# Tuning a minibinder against a Morganellaceae beta-ketoacyl synthase

The target is a beta-ketoacyl synthase from Morganellaceae, or possibly one domain of it.

Target sequence: MRFSIDILDRTALAPGLTTTEEWLAWSRQSAPVISAAHPLPKCSELPMMMARRLNSGSRLAVNCGLEMLRKHPSVDAIVFSSRHGELERNYRILSELATKKTASPTNFTMSVHNAAVGTLAIIAKSTVPTSSVSAGKESFQQGLFEVLSLLHGGHKCVLFVDFDGAIPDVYQPVLPDGTPFPPYACALVLTKGTQWSCTAQPVVPASSEQSNLPQSLQFLNGLLNAQNQFHVTGDTHRWNWQGN

Starting binder: MSEKKPEAFSEEFVDNIQKAQEQGEPFSLKPKKEDDNPIIILSAKFKDKDGKKKTSRAKIDLKDGTSTVSVEDD

Here is the predicted structure of the unmutated complex.
Amino acid sequence: MRFSIDILDRTALAPGLTTTEEWLAWSRQSAPVISAAHPLPKCSELPMMMARRLNSGSRLAVNCGLEMLRKHPSVDAIVFSSRHGELERNYRILSELATKKTASPTNFTMSVHNAAVGTLAIIAKSTVPTSSVSAGKESFQQGLFEVLSLLHGGHKCVLFVDFDGAIPDVYQPVLPDGTPFPPYACALVLTKGTQWSCTAQPVVPASSEQSNLPQSLQFLNGLLNAQNQFHVTGDTHRWNWQGN
Amino acid sequence: MSEKKPEAFSEEFVDNIQKAQEQGEPFSLKPKKEDDNPIIILSAKFKDKDGKKKTSRAKIDLKDGTSTVSVEDD
């Protein structure tokens, strides 16, 4: 399998990583890591009242999305991907129910029906088609396939955001050993083109567990190192990227 | 448009939780493993309109954040 794509713009947010300079310094490390000990970035595209109502991952994702929509009015479709899906949102709903904090009908309806991509569309007052993809460790790659489907179906410019939020602390007693990855978001503005080519290579699953980074941050690391070639790991495939 | 409905938190589930709240039943929201899979589960007991005791449950799966609900007779 082979495909190609143009990247018009990108932005990303993670603890301690807001600016292009910070992300560049991060990518130059031999084994880039993101520390949950650093504060979450300020979300300057969001009104303060709205930022405070969003879960950590959704806040970063919506802020990155707003920045890209502001810079690229030609975006005509939006795709979000996430490994853990709406985990933070669904936990908040159950937590409110469990504490007998019955939200007003308006608050409960917004919590149940407004996934991160929907929240972005509402705040941006955008009517373009939106979709969300969740496929575990392959979530970013499956989101890219959704983007390709939209581009081949006639869309011209797609905003793609990969994100995840914090895993709620209530999970801690049942978590396997290993620290949950901190909240992050990575946004790409994508069009048809040949700037970057990707080929899939089947791999033994045990060897594919070489990175603790989500796929989108592996991808970002490859882009920022200015290498003409890099790879992104998945469950059963290695995704080889080539610059042209 | 194919849609993945957010069926886990249906009107029926919300109604059952509201009945449990009106009936003064305590709620629990606990971590658990099912077949080595981490979940969070809410359990609420209530009586239906016929006075029959039931338990409503909602689960959130860690792997992909999916939510499921069920209702069982006691």

All structures and binding outcomes here are computed predictions, and none comes from an experiment.

## Round 1: Phe27→Tyr

The binder's Phe27 sits in a loop and rests against Ala98, in a target helix. With tyrosine there, the design is predicted to bind far worse than the starting binder, which remains the incumbent.

The variant has no reliable placement on the target, so there are no new contacts to read. Tyrosine adds only a hydroxyl, which may crowd this spot or lose its water without finding a hydrogen-bond partner.

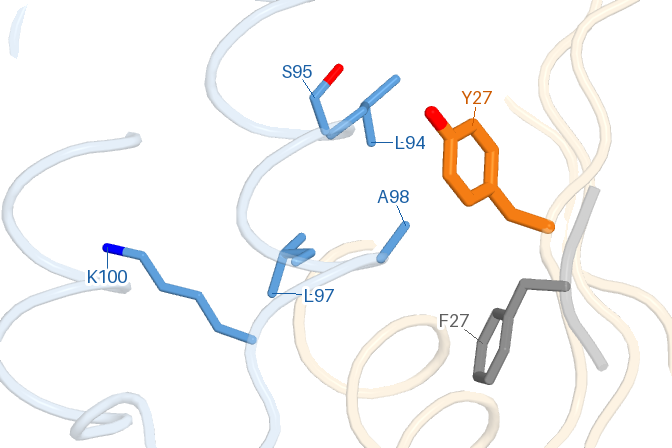
Phe27→Tyr near target Leu94, Leu97 and Ala98, with the old side chain gray, the new one orange and target residues blue, as in all the close-ups. Throughout, dashed lines are the polar contacts of just the one model drawn; the text goes by what most predictions agree on, which may be fewer bonds.

## Round 2: Gln21→Glu

Gln21, in the binder's helix, only grazes target Leu97, Lys100 and Thr102. The predicted effect of glutamate is strongly negative, and the change is dropped.

Again the binding mode is too uncertain to interpret. A nearby lysine might seem to invite an acid, but glutamate cannot donate a hydrogen bond as glutamine does, and its charge is costly to shield from water. Either could matter here.

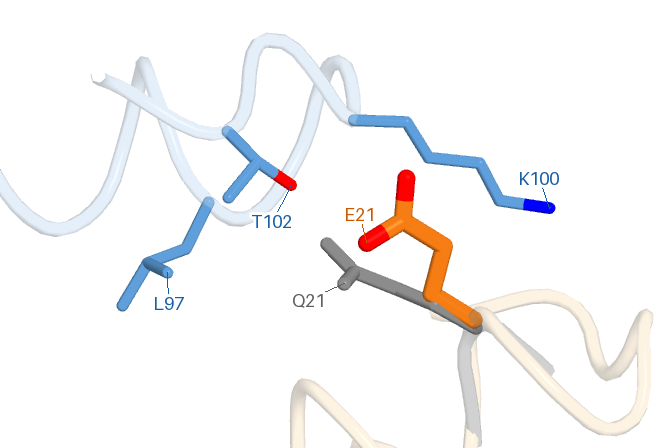
Gln21→Glu, laid onto the earlier design's pose, beside target Leu97, Lys100 and Thr102.

## Round 3: Lys5→Gln + Phe27→Ile + Ile39→Val

In the binder's N-terminal loop, Lys5 has no lasting contact with the target. Phe27 lies against target Ala98, and Ile39, in the binder's second strand, skims target Tyr171. The combination is a much better predicted binder and becomes the incumbent.

Gln5 brushes target Ser132, Ile27 keeps the Ala98 contact, and Val39 still skims Tyr171. Elsewhere, binder Gln21 gains a hydrogen bond to the backbone of target Lys100, while binder Leu42 leaves Ala98. A smaller nonpolar residue at 27 may let the binder seat more comfortably, but this round cannot assign the credit to any one change.

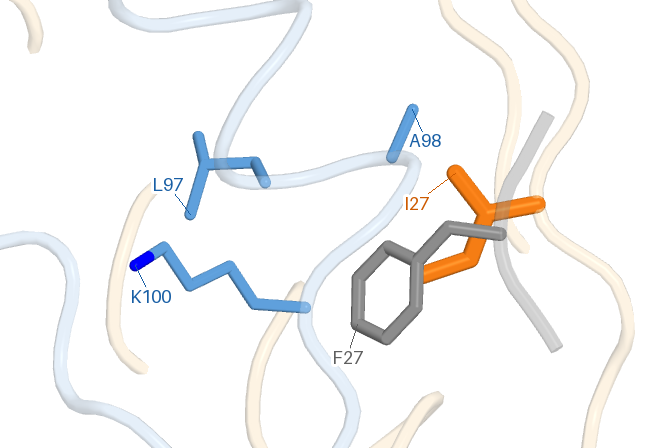
Phe27→Ile with target Leu97, Ala98 and Lys100.

## Round 4: Gly65→Asn

Gly65, in the binder's fourth strand, lightly touches target Arg83, His84 and Leu87. Asparagine makes the design a far poorer predicted binder, so glycine stays.

Asn65 packs against target His84 and Glu86. Binder Glu11 also gains a hydrogen bond to target Thr106, and binder Gln18 gains one to the backbone of target Thr102. However, binder Ile60 loses target Tyr91, and the backbone of binder Leu62 loses its hydrogen bond to His84. The added side chain probably props the binder away from contacts worth more than the new ones.

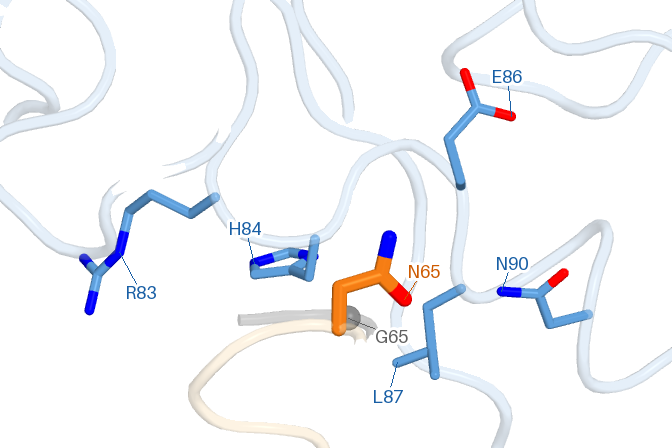
Gly65→Asn with target Arg83, His84, Glu86, Leu87 and Asn90.

## Round 5: Pro38→Ala

Pro38, in the binder's second strand, lies against target Tyr171 and Val174. The predicted effect of alanine is roughly neutral, and the incumbent keeps its proline.

Ala38 holds the same partners. The backbone of binder Gly65 picks up hydrogen bonds to target His84 and Asn90, while binder Pro31 loses target Pro173. A compact nonpolar side chain seems sufficient at 38, even without the proline ring.

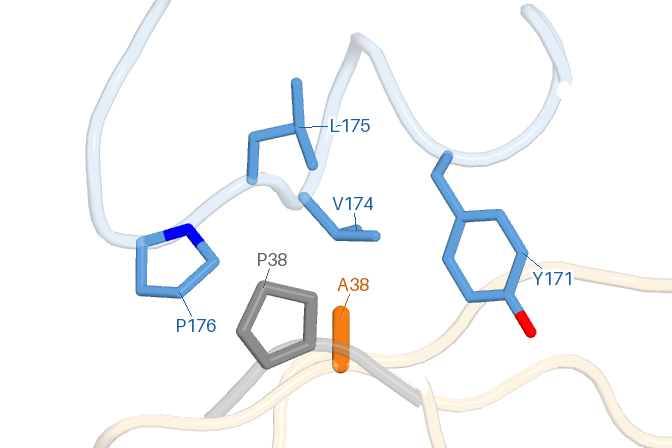
Pro38→Ala with target Tyr171, Val174, Leu175 and Pro176.

## Round 6: Phe9→Met

Phe9, in the loop before the binder's helix, covers Asn90, Ile93 and Leu94 on a target helix. The methionine variant is predicted to bind worse and is set aside.

Met9 keeps Ile93 and Leu94 and reaches target Phe108, but it no longer meets Asn90. A flexible chain likely covers this patch less well than a broad, rigid ring.

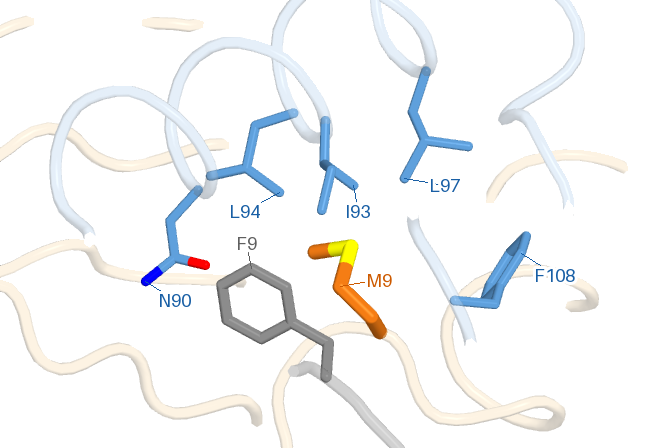
Phe9→Met with target Asn90, Ile93, Leu94, Leu97 and Phe108.

## Round 7: Phe9→Leu

Leucine now replaces the same binder ring over target Asn90, Ile93 and Leu94. Here the predicted effect is large and negative, so Phe9 is retained.

Like methionine, Leu9 trades Asn90 for target Phe108. The hydrogen bonds from binder Ser67 to Asn90 and from binder Gln21 to the target's Lys100 backbone also disappear. Both replacements are hydrophobic, which suggests that phenylalanine's shape and reach matter as well as its nonpolar character.

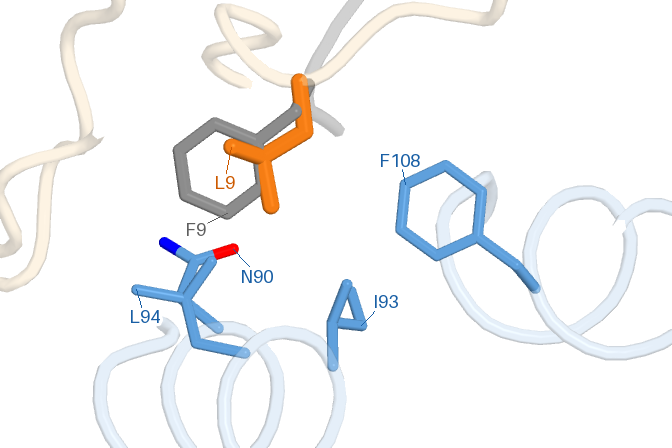
Phe9→Leu with target Asn90, Ile93, Leu94 and Phe108.

## Round 8: Val69→Asp

Val69 lies in the binder's fourth strand and makes no consistent target contact. With aspartate, the design is predicted to bind better and takes over as the incumbent.

Asp69 has no steady partner either, but the binder shifts on the target and its N-terminal loop engages. Binder Glu3 forms a backbone-to-backbone hydrogen bond with target Ala115, and binder Gln5 packs against that alanine. The benefit appears indirect, and the contacts do not show how aspartate brings it about.

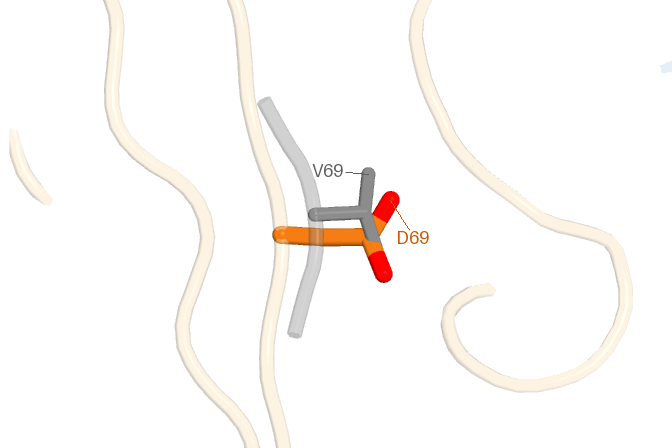
Val69→Asp, with no target residue near enough to be drawn.

## Round 9: Gln5→Asn + Glu11→Arg + Leu62→Ile

In the incumbent, Gln5 pairs its backbone with that of target His113 and touches Ala115, while Glu11, in the binder's helix, rests on target Met110. Leu62, in a binder loop, packs against target His84, Ile167 and Tyr171, and its backbone hydrogen-bonds to His84. Together these changes give a poorer predicted binder, and none is kept.

Asn5 and Arg11 have no lasting contacts, and the bond between binder Glu3 and Ala115 is gone. Ile62 keeps its hydrogen bond, along with Ile167 and Tyr171, but swaps packing on His84 for target Leu87. Release of the N-terminal loop is a plausible cause, though the changes cannot be separated.

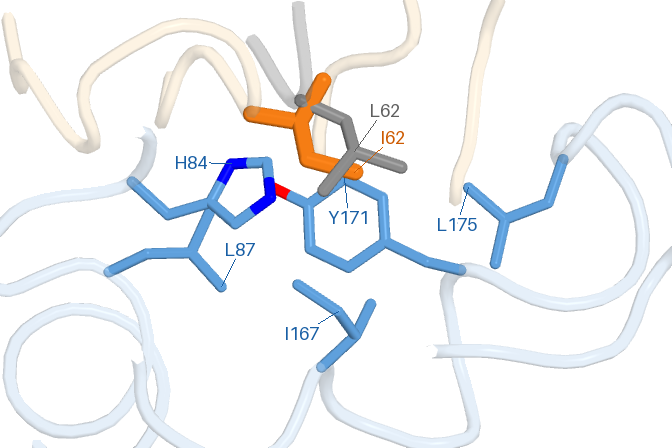
Leu62→Ile with target His84, Leu87, Ile167, Tyr171 and Leu175.

## Round 10: Val39→Ile

Binder Val39 only brushes target Tyr171, and this change restores the starting residue. The predicted effect is negative, so valine stays.

Ile39 brushes Tyr171 too. The losses lie elsewhere: binder Glu3 lets go of target Ala115, and the backbone of binder Lys63 no longer bonds to target Arg83. The extra bulk may nudge the binder's sheet, though the local contacts offer no explanation. This comparison does isolate valine as the better choice, at least in the current background.

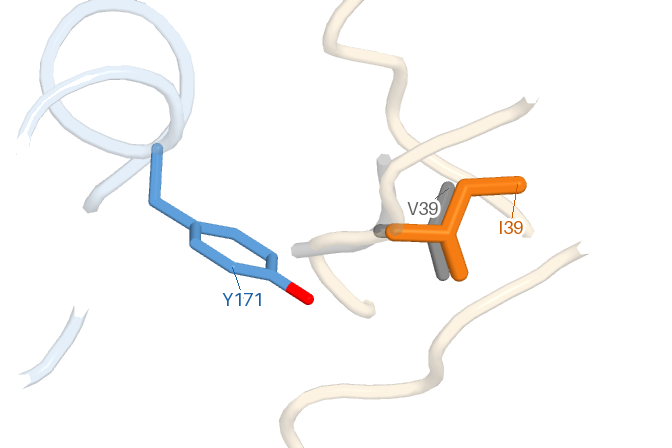
Val39→Ile beside target Tyr171.

## Round 11: Glu3→Asp

Binder Glu3 makes its backbone hydrogen bond with target Ala115 and packs against target Gly118. Shortened to aspartate, it yields a design predicted to bind worse, and the incumbent stands.

Asp3 has no stable contact. Binder Lys63 also loses its bond to target Arg83, although the backbone of binder Asp64 gains one to target Ser134. Aspartate holds its charge closer to the main chain, which may interfere with backbone pairing.

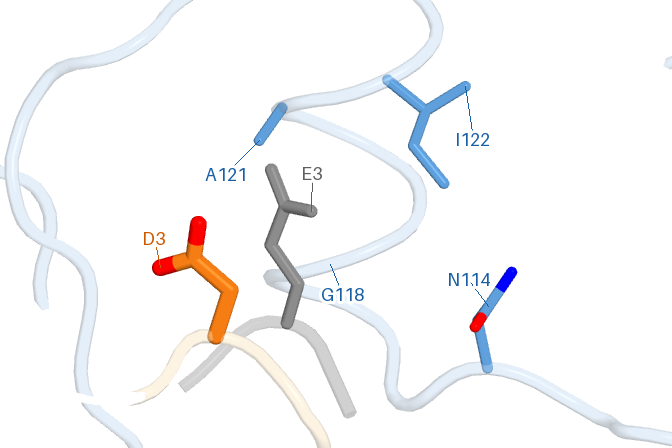
Glu3→Asp with target Asn114, Gly118, Ala121 and Ile122.

## Round 12: Leu62→Val

Binder Leu62 spans target His84, Ile167 and Tyr171, with its backbone bonded to His84. Valine makes a poorer predicted binder and is not carried forward.

Val62 keeps the hydrogen bond but packs only against Tyr171. That tyrosine loses its contact with binder Pro38 and its bond to the backbone of binder Ile60, and the Glu3 bond to target Ala115 also goes. The backbone bonds from binder Gly65 to target His84 and Asn90 reappear without making up the difference. Valine is probably too short to fill this site, and its branching beside the backbone, shared with isoleucine, may also fit poorly.

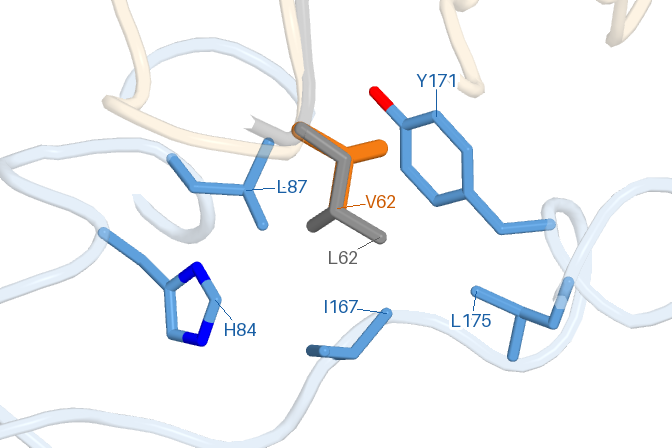
Leu62→Val with target His84, Leu87, Ile167, Tyr171 and Leu175.

## Round 13: Glu3→Gly

This change removes the side chain of binder Glu3, which touches target Gly118 while its backbone bonds to Ala115. The predicted effect is positive, and the variant becomes the incumbent.

Gly3 gives up the Gly118 contact but preserves the hydrogen bond. That fits the aspartate result if the main chain is what counts here. Glutamate allows the pairing, aspartate disrupts it, and glycine may ease it by offering flexibility with no charge to accommodate.

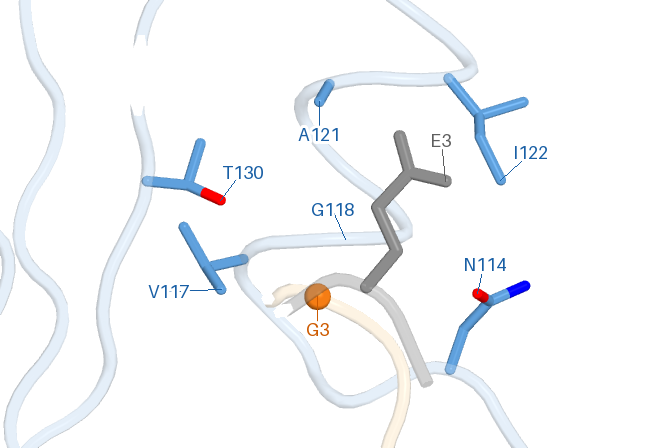
Glu3→Gly with target Asn114, Val117, Gly118, Ala121, Ile122 and Thr130.

## Round 14: Pro38→Thr

Binder Pro38 still rests against target Tyr171 and Val174. With threonine, the design is predicted to bind much worse, so proline remains.

Thr38 touches only Val174, and the binder moves. Binder Lys33 comes off Val174, and binder Leu62 stops packing against target His84 and Ile167, even as the Gly65 backbone bonds form again. Since alanine is tolerated in round 5, losing the ring is unlikely to be the whole problem. Threonine's hydroxyl or branched shape probably suits this nonpolar patch poorly.

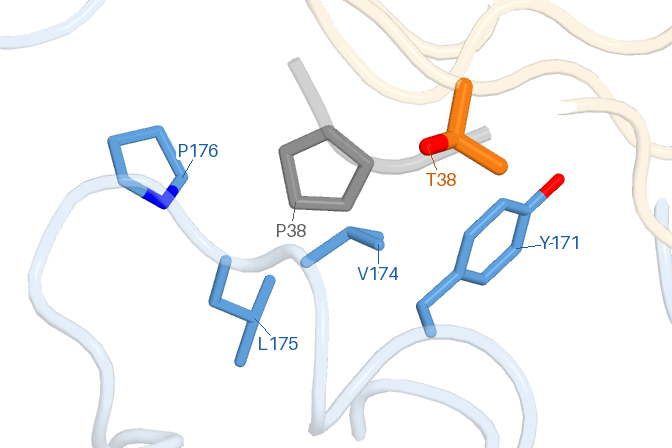
Pro38→Thr with target Tyr171, Val174, Leu175 and Pro176.

## Round 15: Phe13→His + Leu29→Val + Ile60→Val

Phe13, in the binder's helix, covers target Leu94 and Leu97. Leu29, in its first strand, contacts target Tyr91, Leu94, Ser95 and Ala98. Ile60, in its third strand, meets target Leu87, Asn90, Tyr91 and Leu94, and its backbone bonds to Tyr171. The predicted effect is heavily negative, and all three changes are discarded.

No dependable pose emerges. Each change makes a residue around Leu94 smaller or more polar, so together they probably hollow out the hydrophobic center of the interface. Their individual costs are unknown.

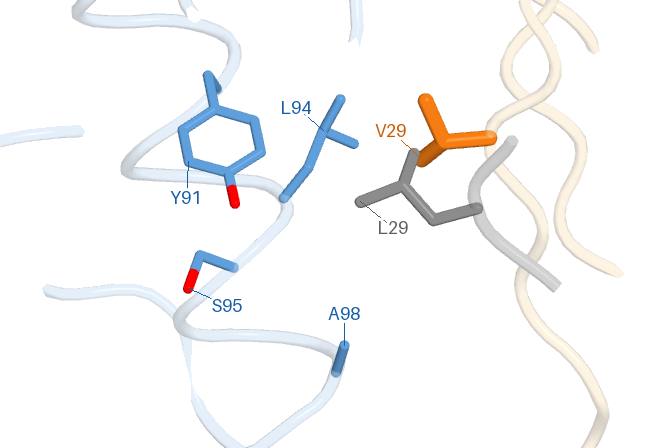
Leu29→Val with target Tyr91, Leu94, Ser95 and Ala98.

## Round 16: Gln18→Tyr + Lys33→Arg + Lys63→Ala

Gln18, in the binder's helix, grazes target Pro105, and Lys33, in its first strand, lies against target Val174. Binder Lys63 bonds to target Arg83 through its loop backbone. This variant is predicted to bind worse, leaving the incumbent in place.

Tyr18 packs against Pro105 and target Phe108. Arg33 keeps its packing and adds hydrogen bonds to the backbone of target Val174 and Leu175, while Ala63 preserves the Arg83 bond. These richer contacts do not explain the decline, and no single change can be blamed.

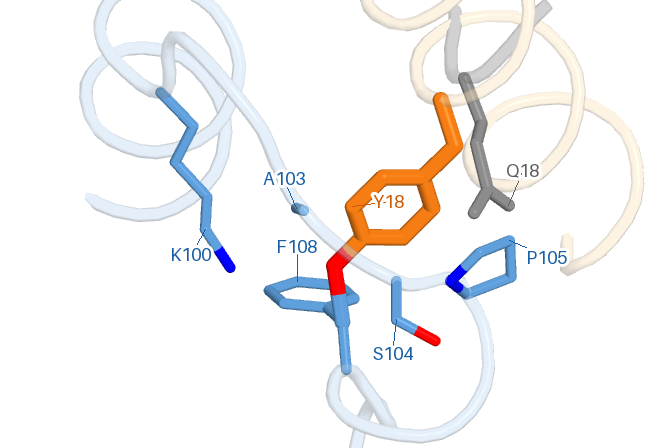
Gln18→Tyr with target Lys100, Ala103, Ser104, Pro105 and Phe108.

## The final design

The best design comes from round 13 and carries Glu3→Gly + Lys5→Gln + Phe27→Ile + Ile39→Val + Val69→Asp. It is predicted to bind far better than the starting binder, with a confidently modelled interface.

Final binder: MSGKQPEAFSEEFVDNIQKAQEQGEPISLKPKKEDDNPVIILSAKFKDKDGKKKTSRAKIDLKDGTSTDSVEDD

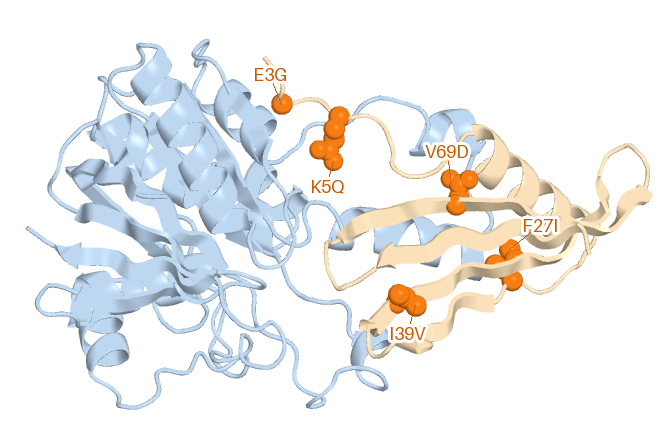
The whole final complex, with the target pale blue, the binder pale orange and side chains that differ from the start as orange spheres.

## What this target wants from a binder

The predictions favor generous nonpolar coverage of the target helix around Leu94. Binder Phe9, Phe13, Leu29, Leu42, Ala58 and Ile60 surround that residue, with Ile17 on target Leu97 and Ile27 on Ala98. Position 9 does best with its aromatic ring. Binder Gln21 hydrogen-bonds to the Leu97 backbone in the final model and fares far better than glutamate.

A second patch, around target Tyr171 and Val174, is covered by binder Pro31, Lys33, Pro38, Ile40 and Leu62. Here the predictions favor proline or alanine at 38, valine at 39 and leucine's reach at 62. Binder Ile60, Leu62 and Lys63 add backbone hydrogen bonds to target Tyr171, His84 and Arg83 respectively, with glycine preferred nearby at 65.

The binder's N-terminal loop appears to provide a further anchor. Gly3 pairs with the target's Ala115 backbone, Gln5 bonds to target His113, and Glu7 forms a salt bridge with target Arg89. This loop engages once Asp69 is present, although that residue has no steady target contact.

The predictions argue against Asp3, Tyr27, Thr38 and Asn65 in the binder, and against trimming several side chains around target Leu94 at once. They reward keeping the central packing and backbone bonds intact more than adding contacts at the rim.